# A nanobody interface with a cyclophilin-like domain

The target was a cyclophilin TM1367-like domain-containing protein from Nitrososphaerota.

Target sequence: MSLSRIPVRIEVEGVGSFEGELIRFYAPMTVRALLNMLPIGGAIALWDYAIYFQIELSRGAEKIVRRIKPGDILYWPPGSCIALAFSEASPPAQMVKIGEYKGDYERLRGARAGARIRISKL

Starting nanobody, numbered sequentially rather than by an antibody scheme: QVQLVESGGGLVQAGGSLRLSCAASGFTLRFYPMGWYRQAPGKQRELVAAITSDGYTNYGDSVKGRFTISRGNAKNTVYLQMNSLSVEDTAVYYCARLEVRPSSGKITFDVEYWGQGTQVTVSS

The predicted pose of the binder on its target:
Amino acid sequence: MSLSRIPVRIEVEGVGSFEGELIRFYAPMTVRALLNMLPIGGAIALWDYAIYFQIELSRGAEKIVRRIKPGDILYWPPGSCIALAFSEASPPAQMVKIGEYKGDYERLRGARAGARIRISKL
Amino acid sequence: QVQLVESGGGLVQAGGSLRLSCAASGFTLRFYPMGWYRQAPGKQRELVAAITSDGYTNYGDSVKGRFTISRGNAKNTVYLQMNSLSVEDTAVYYCARLEVRPSSGKITFDVEYWGQGTQVTVSS
Repeated sequence: MSLSRIPVRIEVEGVGSFEGELIRFYAPMTVRALLNMLPIGGAIALWDYAIYFQIELSRGAEKIVRRIKPGDILYWPPGSCIALAFSEASPPAQMVKIGEYKGDYERLRGARAGARIRISKL
Repeated sequence: QVQLVESGGGLVQAGGSLRLSCAASGFTLRFYPMGWYRQAPGKQRELVAAITSDGYTNYGDSVKGRFTISRGNAKNTVYLQMNSLSVEDTAVYYCARLEVRPSSGKITFDVEYWGQGTQVTVSS
């Protein structure tokens, strides 16, 4: 198996960039599908604990996360979206952890709806 | 540009069935949660049925067991099958593209785009 942790760069308009990893161990098939899609991105929207954007990936919840923590990179099948959490939260049904990002999480809390995000392989 | 065009409405006798279609353009329907809402005269618009991107469905209490939401991804269309209709089902039915919010362990829906609506009239 190649890298189990795949470095990515996350760029958010008006906020800056973050480094992160997609981590195969959390959801191997979901991460494999995402790797084939990089770079991904779109216009963000906001949840109380995360920013998110829609992606064209239709997969079921491979492994459900028990708790959302700041720095989580998440996939949510019901909304077909990727989320970056900046706060701790109880997960909704079917939330999947797919990686982690590092940096000042509070900067993401200040992102505005409609700003562009891009996640690319390092 | 996002467009939602409903069809299949009309007059039907109580106890009958009707199938509504909503043709979507400007986006790939299968990656978005979709819903049907209705508005009877003098009432607020209410959720009838919703379907998430991964196929989970949710129904208003008054239509459970009688109505079925489905989607034909190849035709970029969402459907509402309505069975055992009664006079109380008379309303304008709207197709909607939804934004899904996972709040407190449950799902809430916000409407991003509305269709123009199609009238369903149930006669006794």

Every structure and binding outcome described here was computed, not measured in an experiment.

## CDR3 and the target's tryptophans

Step 1. Our calculations indicated that swapping P to L at position 102 of the binder was roughly neutral toward complex formation. Both side chains rested against the target's W47, W76 and P92. A backbone hydrogen bond to target Y49 was lost, while binder Y56 gained contact with target Q94, so the changes may have offset each other. The starting design remained the incumbent, the best design so far and the basis for the next step.

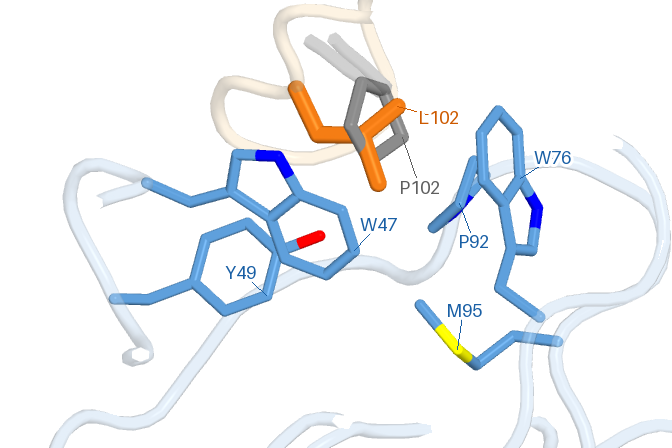
P to L at position 102, with the old side chain in gray, the new one in orange, and target W47, Y49, W76 and P92 in blue. Only one of the repeated predictions is pictured each time, with dashes for its possible hydrogen bonds; the description keeps to bonds found in a majority of the models.

## The binder's loops around target Q54 and P78

Step 2. Owing to the swaps F to G at position 31, Y to F at position 32 and S to N at position 53, the modelled complex weakened. In the incumbent's CDR1, F31 lay against target E56 and L57 and made a backbone hydrogen bond to target Q54, which Y32 also touched. In CDR2, S53 hydrogen-bonded to the backbone of target P78. The variant could not be placed reliably, so losing the F31 ring is only one possible cause.

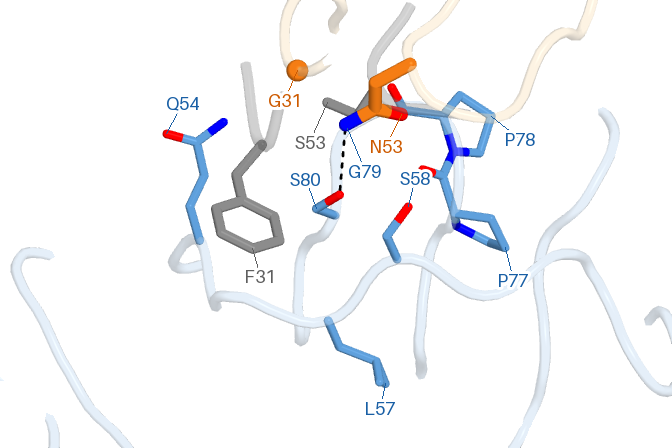
S to N at position 53 and F to G at position 31, with target Q54, L57, P78 and S80.

Step 3. The binder was modified through Y to F at position 32, D to R at position 54 and P to L at position 102, and its predicted affinity fell sharply. Binder D54 had rested against target P77 and P78, and arginine both lengthened that side chain and reversed its charge. No dependable structure emerged. Since the leucine alone had been neutral, suspicion fell on the other swaps or on the combination.

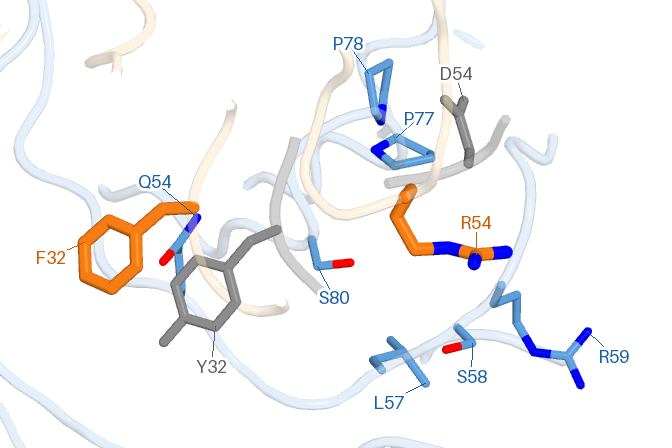
D to R at position 54 and Y to F at position 32, with target Q54, R59, P77 and P78.

Step 4. Our calculations indicated that F to M at position 31, D to T at position 54 and R to Y at position 101 together disfavored complex formation. Binder R101 had only grazed target W47, whereas F31 and D54 had made firmer contacts. That made the latter pair likelier sources of the loss, but the variant's binding geometry was uncertain.

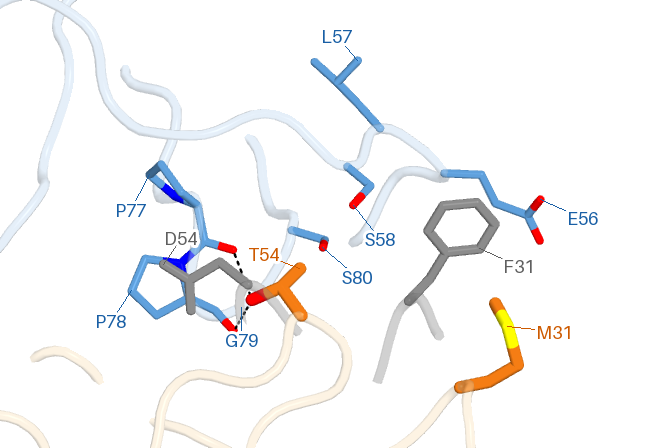
D to T at position 54 and F to M at position 31, with target E56, L57, P77 and P78.

Step 5. Owing to D to I at position 54 alone, the predicted complex weakened. A hydrophobic residue might seem a natural partner for the rings of target P77 and P78, yet aspartate did better. Perhaps the site needed its polarity, or the loop accommodated a beta-branched side chain poorly. Without a trustworthy model of the variant, neither idea could be checked.

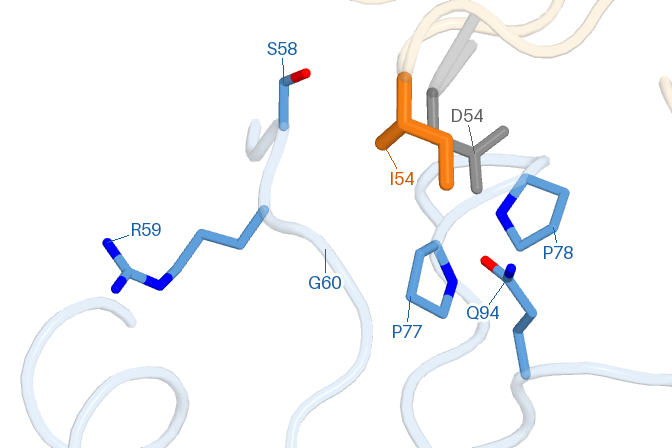
D to I at position 54, with target P77, P78 and Q94.

Step 6. CDR2 was modified through T to R at position 52, S to T at position 53 and D to I at position 54, and computed affinity fell steeply. The original residues had all touched target P78, with S53 hydrogen-bonding to its backbone. The loss exceeded that from isoleucine alone, suggesting that extra bulk at 52 or 53 hindered this close approach, although the variant's placement was unresolved.

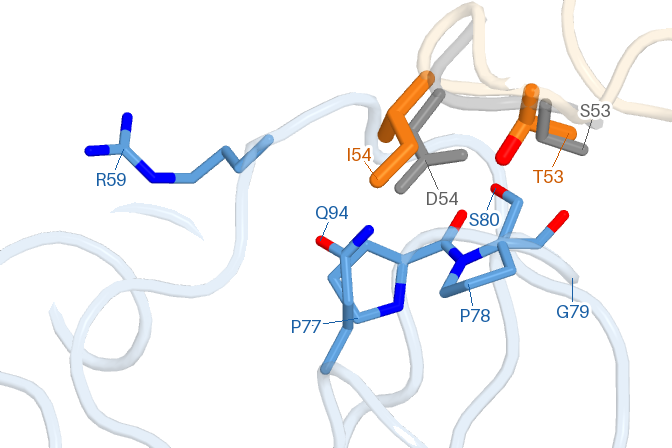
S to T at position 53 and D to I at position 54, overlaid on the incumbent's pose, with target P77, P78, G79 and S80.

Step 7. Our calculations indicated that E to L at position 99 was about neutral toward complex formation. This CDR3 glutamate had hydrogen-bonded to target Y52, whereas leucine only brushed target Y52 and Q54. The bond apparently contributed little, as can happen when water serves polar groups nearly as well. The incumbent kept E99.

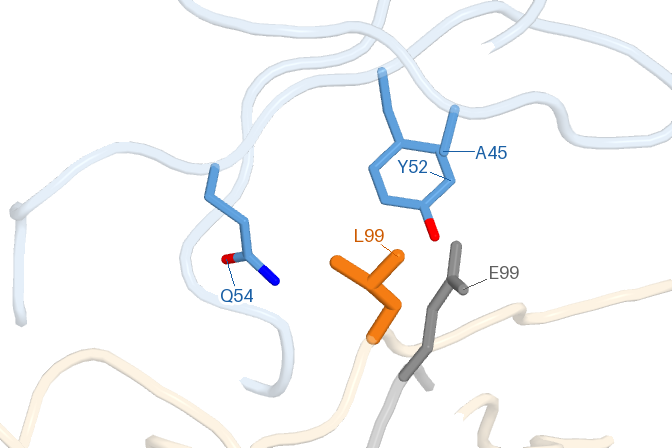
E to L at position 99, with target A45, Y52 and Q54.

Step 8. Owing to T to Y at position 28, Y to L at position 32 and D to F at position 54, the modelled complex weakened. Binder T28 had scarcely reached target E56, while Y32 had leaned on target Q54 and D54 on the target's paired prolines. No clear binding arrangement was available to explain the loss, though it matched the earlier variants lacking D54.

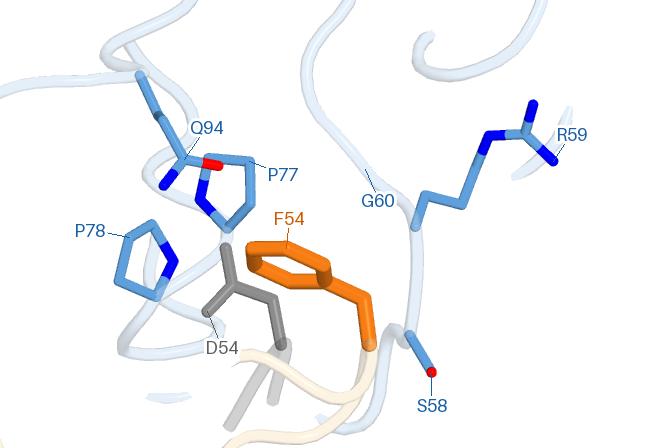
D to F at position 54, with target R59, P77, P78 and Q94.

## The aromatic patch and its flanks

Step 9. The binder was modified through Y to T at position 56, P to L at position 102 and I to Y at position 107, and its predicted affinity rose. Binder L102 nestled against target W47, Y49, W76 and P92, and its backbone hydrogen-bonded to that of target D48. Unlike proline, leucine has a backbone NH to donate. Binder T56 only skimmed target Q94, and Y107 lacked the steady contact that isoleucine had made with target W76.

Elsewhere, binder D54 gained a hydrogen bond to target Q94, V100 a backbone hydrogen bond to target W47, and S104 a contact with target A89, while S53 lost touch with target S80. Because leucine alone had been neutral, the gain seemed to require at least one of its companions. This variant became the incumbent, carrying all three swaps forward.

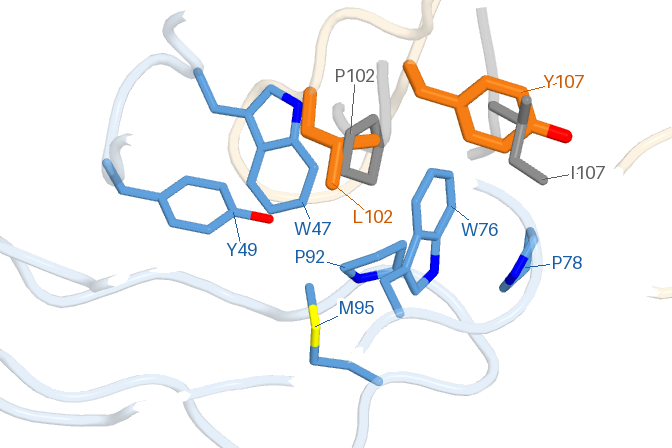
P to L at position 102 and I to Y at position 107, with target W47, Y49, W76 and P92.

Step 10. Our calculations indicated that R to I at position 30, F to N at position 31 and L to P at position 102 strongly disfavored complex formation. Binder R30 had lightly touched target S58, F31 had covered target E56, L57 and S58, and L102 had occupied the aromatic patch. Disturbing CDR1 and CDR3 together plausibly loosened separate anchors, but the variant gave no reliable structure to confirm this.

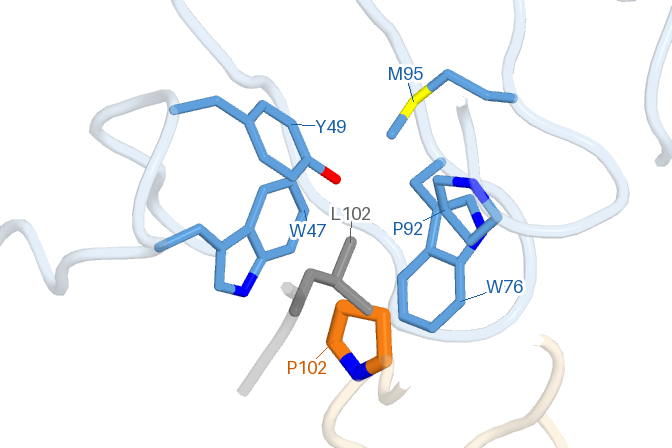
L to P at position 102, with target W47, Y49, W76 and P92.

Step 11. Owing to T to S at position 52, S to E at position 53 and S to G at position 104, the predicted complex weakened greatly. Binder T52 and S53 had held target P78, while S104 had touched target A89 and hydrogen-bonded to the backbone of target S90. A long, charged glutamate may have fitted poorly where the backbones met. However, the swaps were not separated, and the variant's position on the target was uncertain.

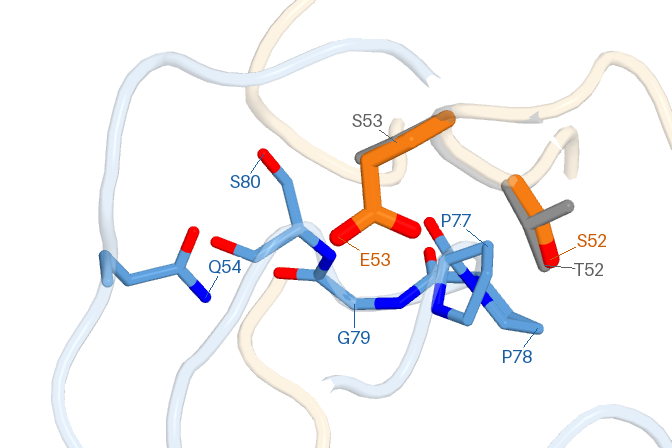
S to E at position 53 and T to S at position 52, overlaid on the incumbent's pose, with target Q54, P78, G79 and S80.

Step 12. The binder was modified through V to P at position 100, and its computed affinity rose substantially. Proline preserved valine's backbone hydrogen bonds to target W47 and Y52 and its contact with target W76, and it also pressed against Y52. Proline rings often sit well against aromatic side chains, and their restricted backbone may have helped hold CDR3 in its binding shape. P100 was carried forward in the new incumbent.

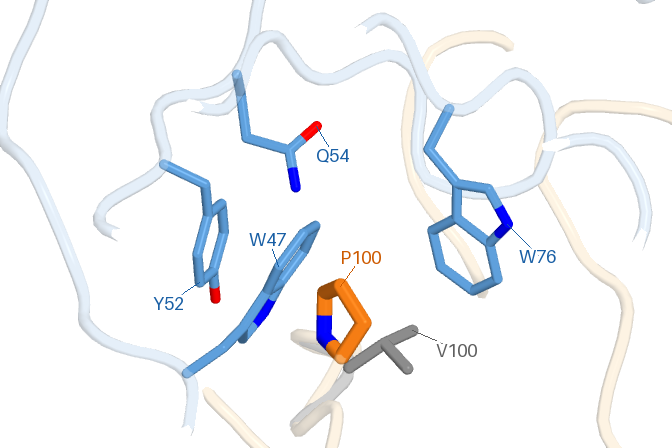
V to P at position 100, with target W47, Y52, Q54 and W76.

## The target loop from A89 to Q94

Step 13. Our calculations indicated that G to Q at position 105 disfavored complex formation. Glutamine kept this CDR3 position's main-chain hydrogen bond with target S90 and added packing there, but neighboring binder S104 lost its contact with target A89. Glycine may have allowed a turn that a larger residue strained, at a cost the added contact did not repay.

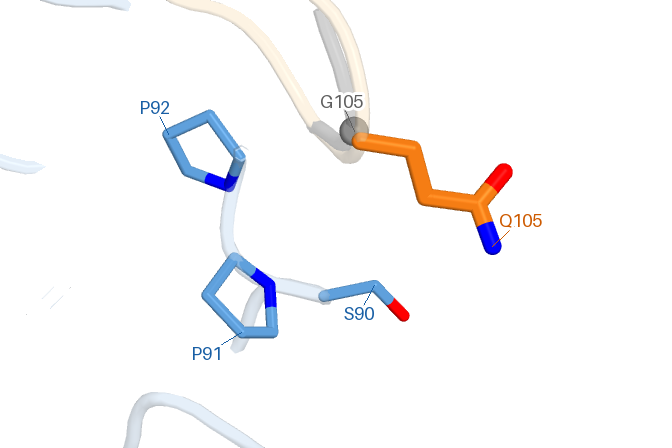
G to Q at position 105, with target S90, P91 and P92.

Step 14. Owing to D to A at position 54, the modelled complex weakened severely. Alanine still touched target P77 but lost the contact with P78 and the hydrogen bond to Q94. The effects reached CDR3: binder P100 lost its backbone bond to target W47, and L102 lost both its bond to target D48 and its contact with W76. New contacts from binder Y107 to target Y49 and P92 did not compensate. Aspartate therefore appeared to help seat the binder as a whole.

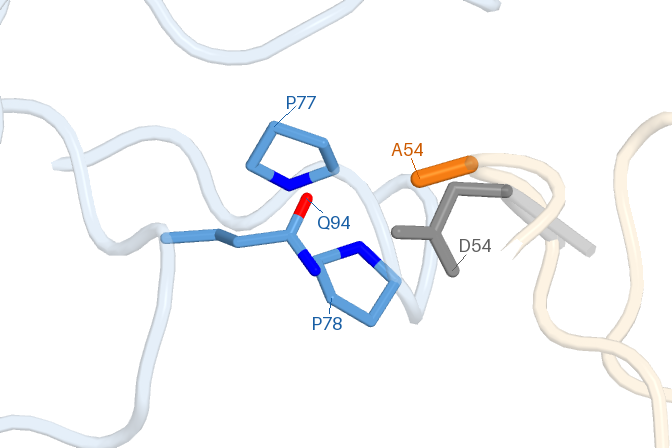
D to A at position 54, with target P77, P78 and Q94.

Step 15. The binder was modified through Y to V at position 107, and its predicted affinity rose. In the incumbent, this CDR3 tyrosine had by now settled against target W76, whereas valine reached both W76 and P92. A compact, branched hydrophobic group probably fitted beside those rings better than a long phenolic one. The V107 variant became the incumbent.

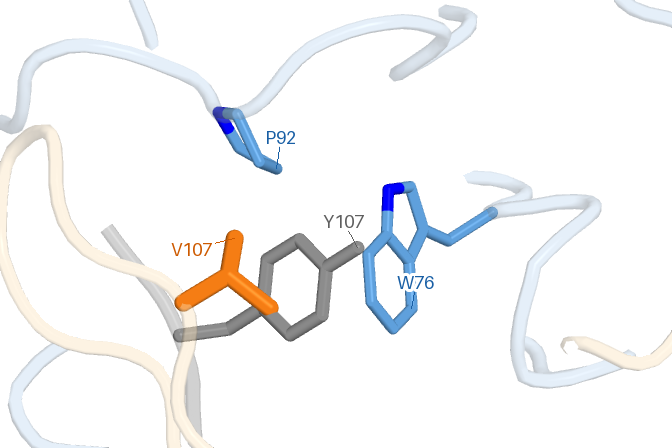
Y to V at position 107, with target W76 and P92.

## CDR1 beside target E56 and L57

Step 16. Our calculations indicated that F to D at position 31 strongly disfavored complex formation. Phenylalanine had spanned target E56, L57 and S80. Aspartate removed that broad nonpolar surface and may have brought a negative charge close to E56, though the variant could not be positioned with any certainty.

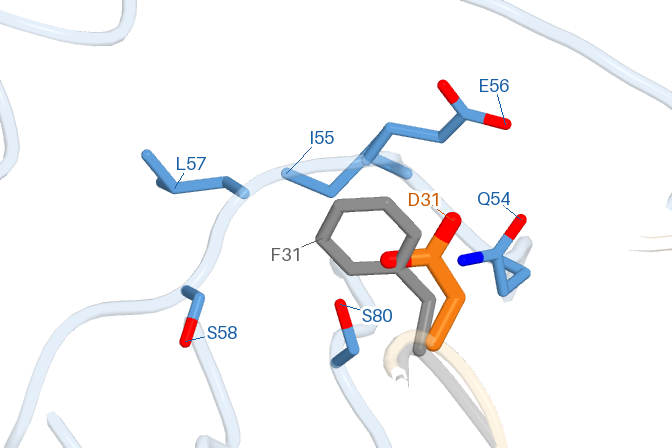
F to D at position 31, overlaid on the incumbent's pose, with target E56, L57 and S80.

Step 17. Owing to F to S at position 31, the computed complex weakened greatly. Serine made only glancing contacts with target Q54, I55, E56, G79 and S80. Binder T28 gained a hydrogen bond and packing with target E56, and binder P33 met target G79, but these did not replace the ring. Since serine is uncharged, repulsion alone could not explain this position's sensitivity.

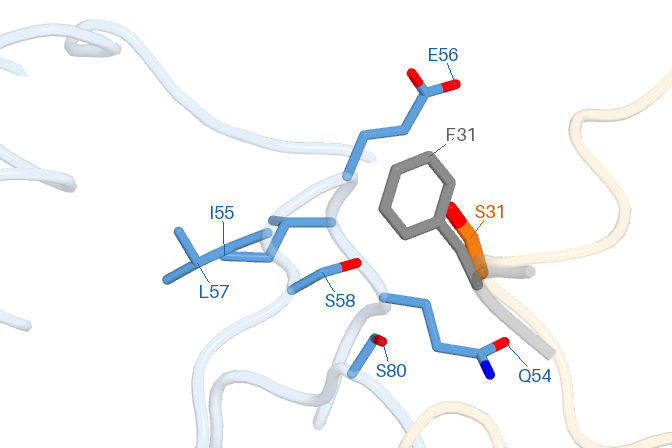
F to S at position 31, with target Q54, I55, E56 and S80.

Step 18. The binder was modified through F to L at position 31, and its predicted affinity fell sharply. Leucine retained contact with target E56 and S80 but not L57, and binder R30 lost its hydrogen bond to target S58. Taken with aspartate and serine, this suggested that the site needed the reach and flat shape of the ring, beyond simple hydrophobicity. The incumbent kept F31.

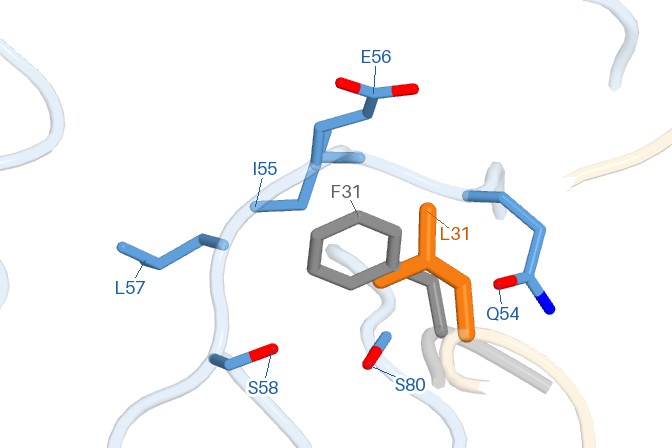
F to L at position 31, with target E56, L57, S58 and S80.

## The whole interface

The best design overall was the incumbent from step 15, which was predicted to bind far better than the start. It carried Y to T at position 56, V to P at position 100, P to L at position 102 and, by way of tyrosine, I to V at position 107.

Final sequence: QVQLVESGGGLVQAGGSLRLSCAASGFTLRFYPMGWYRQAPGKQRELVAAITSDGTTNYGDSVKGRFTISRGNAKNTVYLQMNSLSVEDTAVYYCARLEPRLSSGKVTFDVEYWGQGTQVTVSS

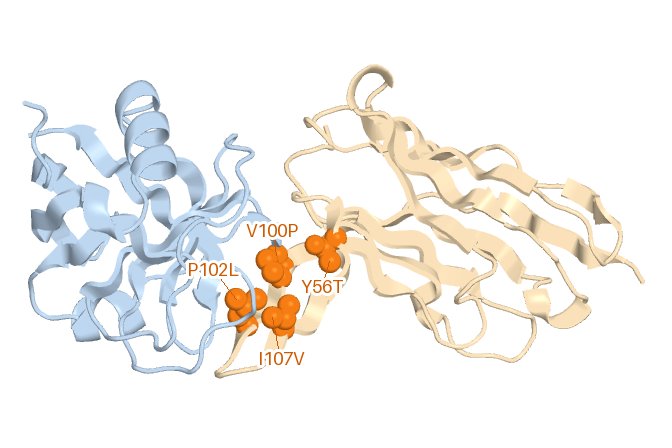
The whole final complex, with the target in pale blue, the binder in pale orange and the side chains that differ from the start as orange spheres.

The predictions favored a CDR3 that covered the target's W47, Y49, Y52, W76 and P92 with moderately sized nonpolar side chains. Proline at binder position 100 and valine at 107 each helped as single swaps, whereas leucine at 102 was part of a gain only in combination. Glycine was preferred over glutamine at 105, where the loop followed the backbone of target S90, and position 99 tolerated losing its hydrogen bond.

In the other loops, the predictions favored phenylalanine at 31, lying across target E56, L57 and S80, and aspartate at 54, resting on target P77 and P78 while bonding to Q94. Small polar residues at 52 and 53 also seemed suited to the approach to target P78, although they were changed only alongside other positions. The swaps to avoid, by these calculations, were smaller or nonaromatic residues at 31, replacements for aspartate at 54 and, less certainly, added bulk where binder and target backbones met.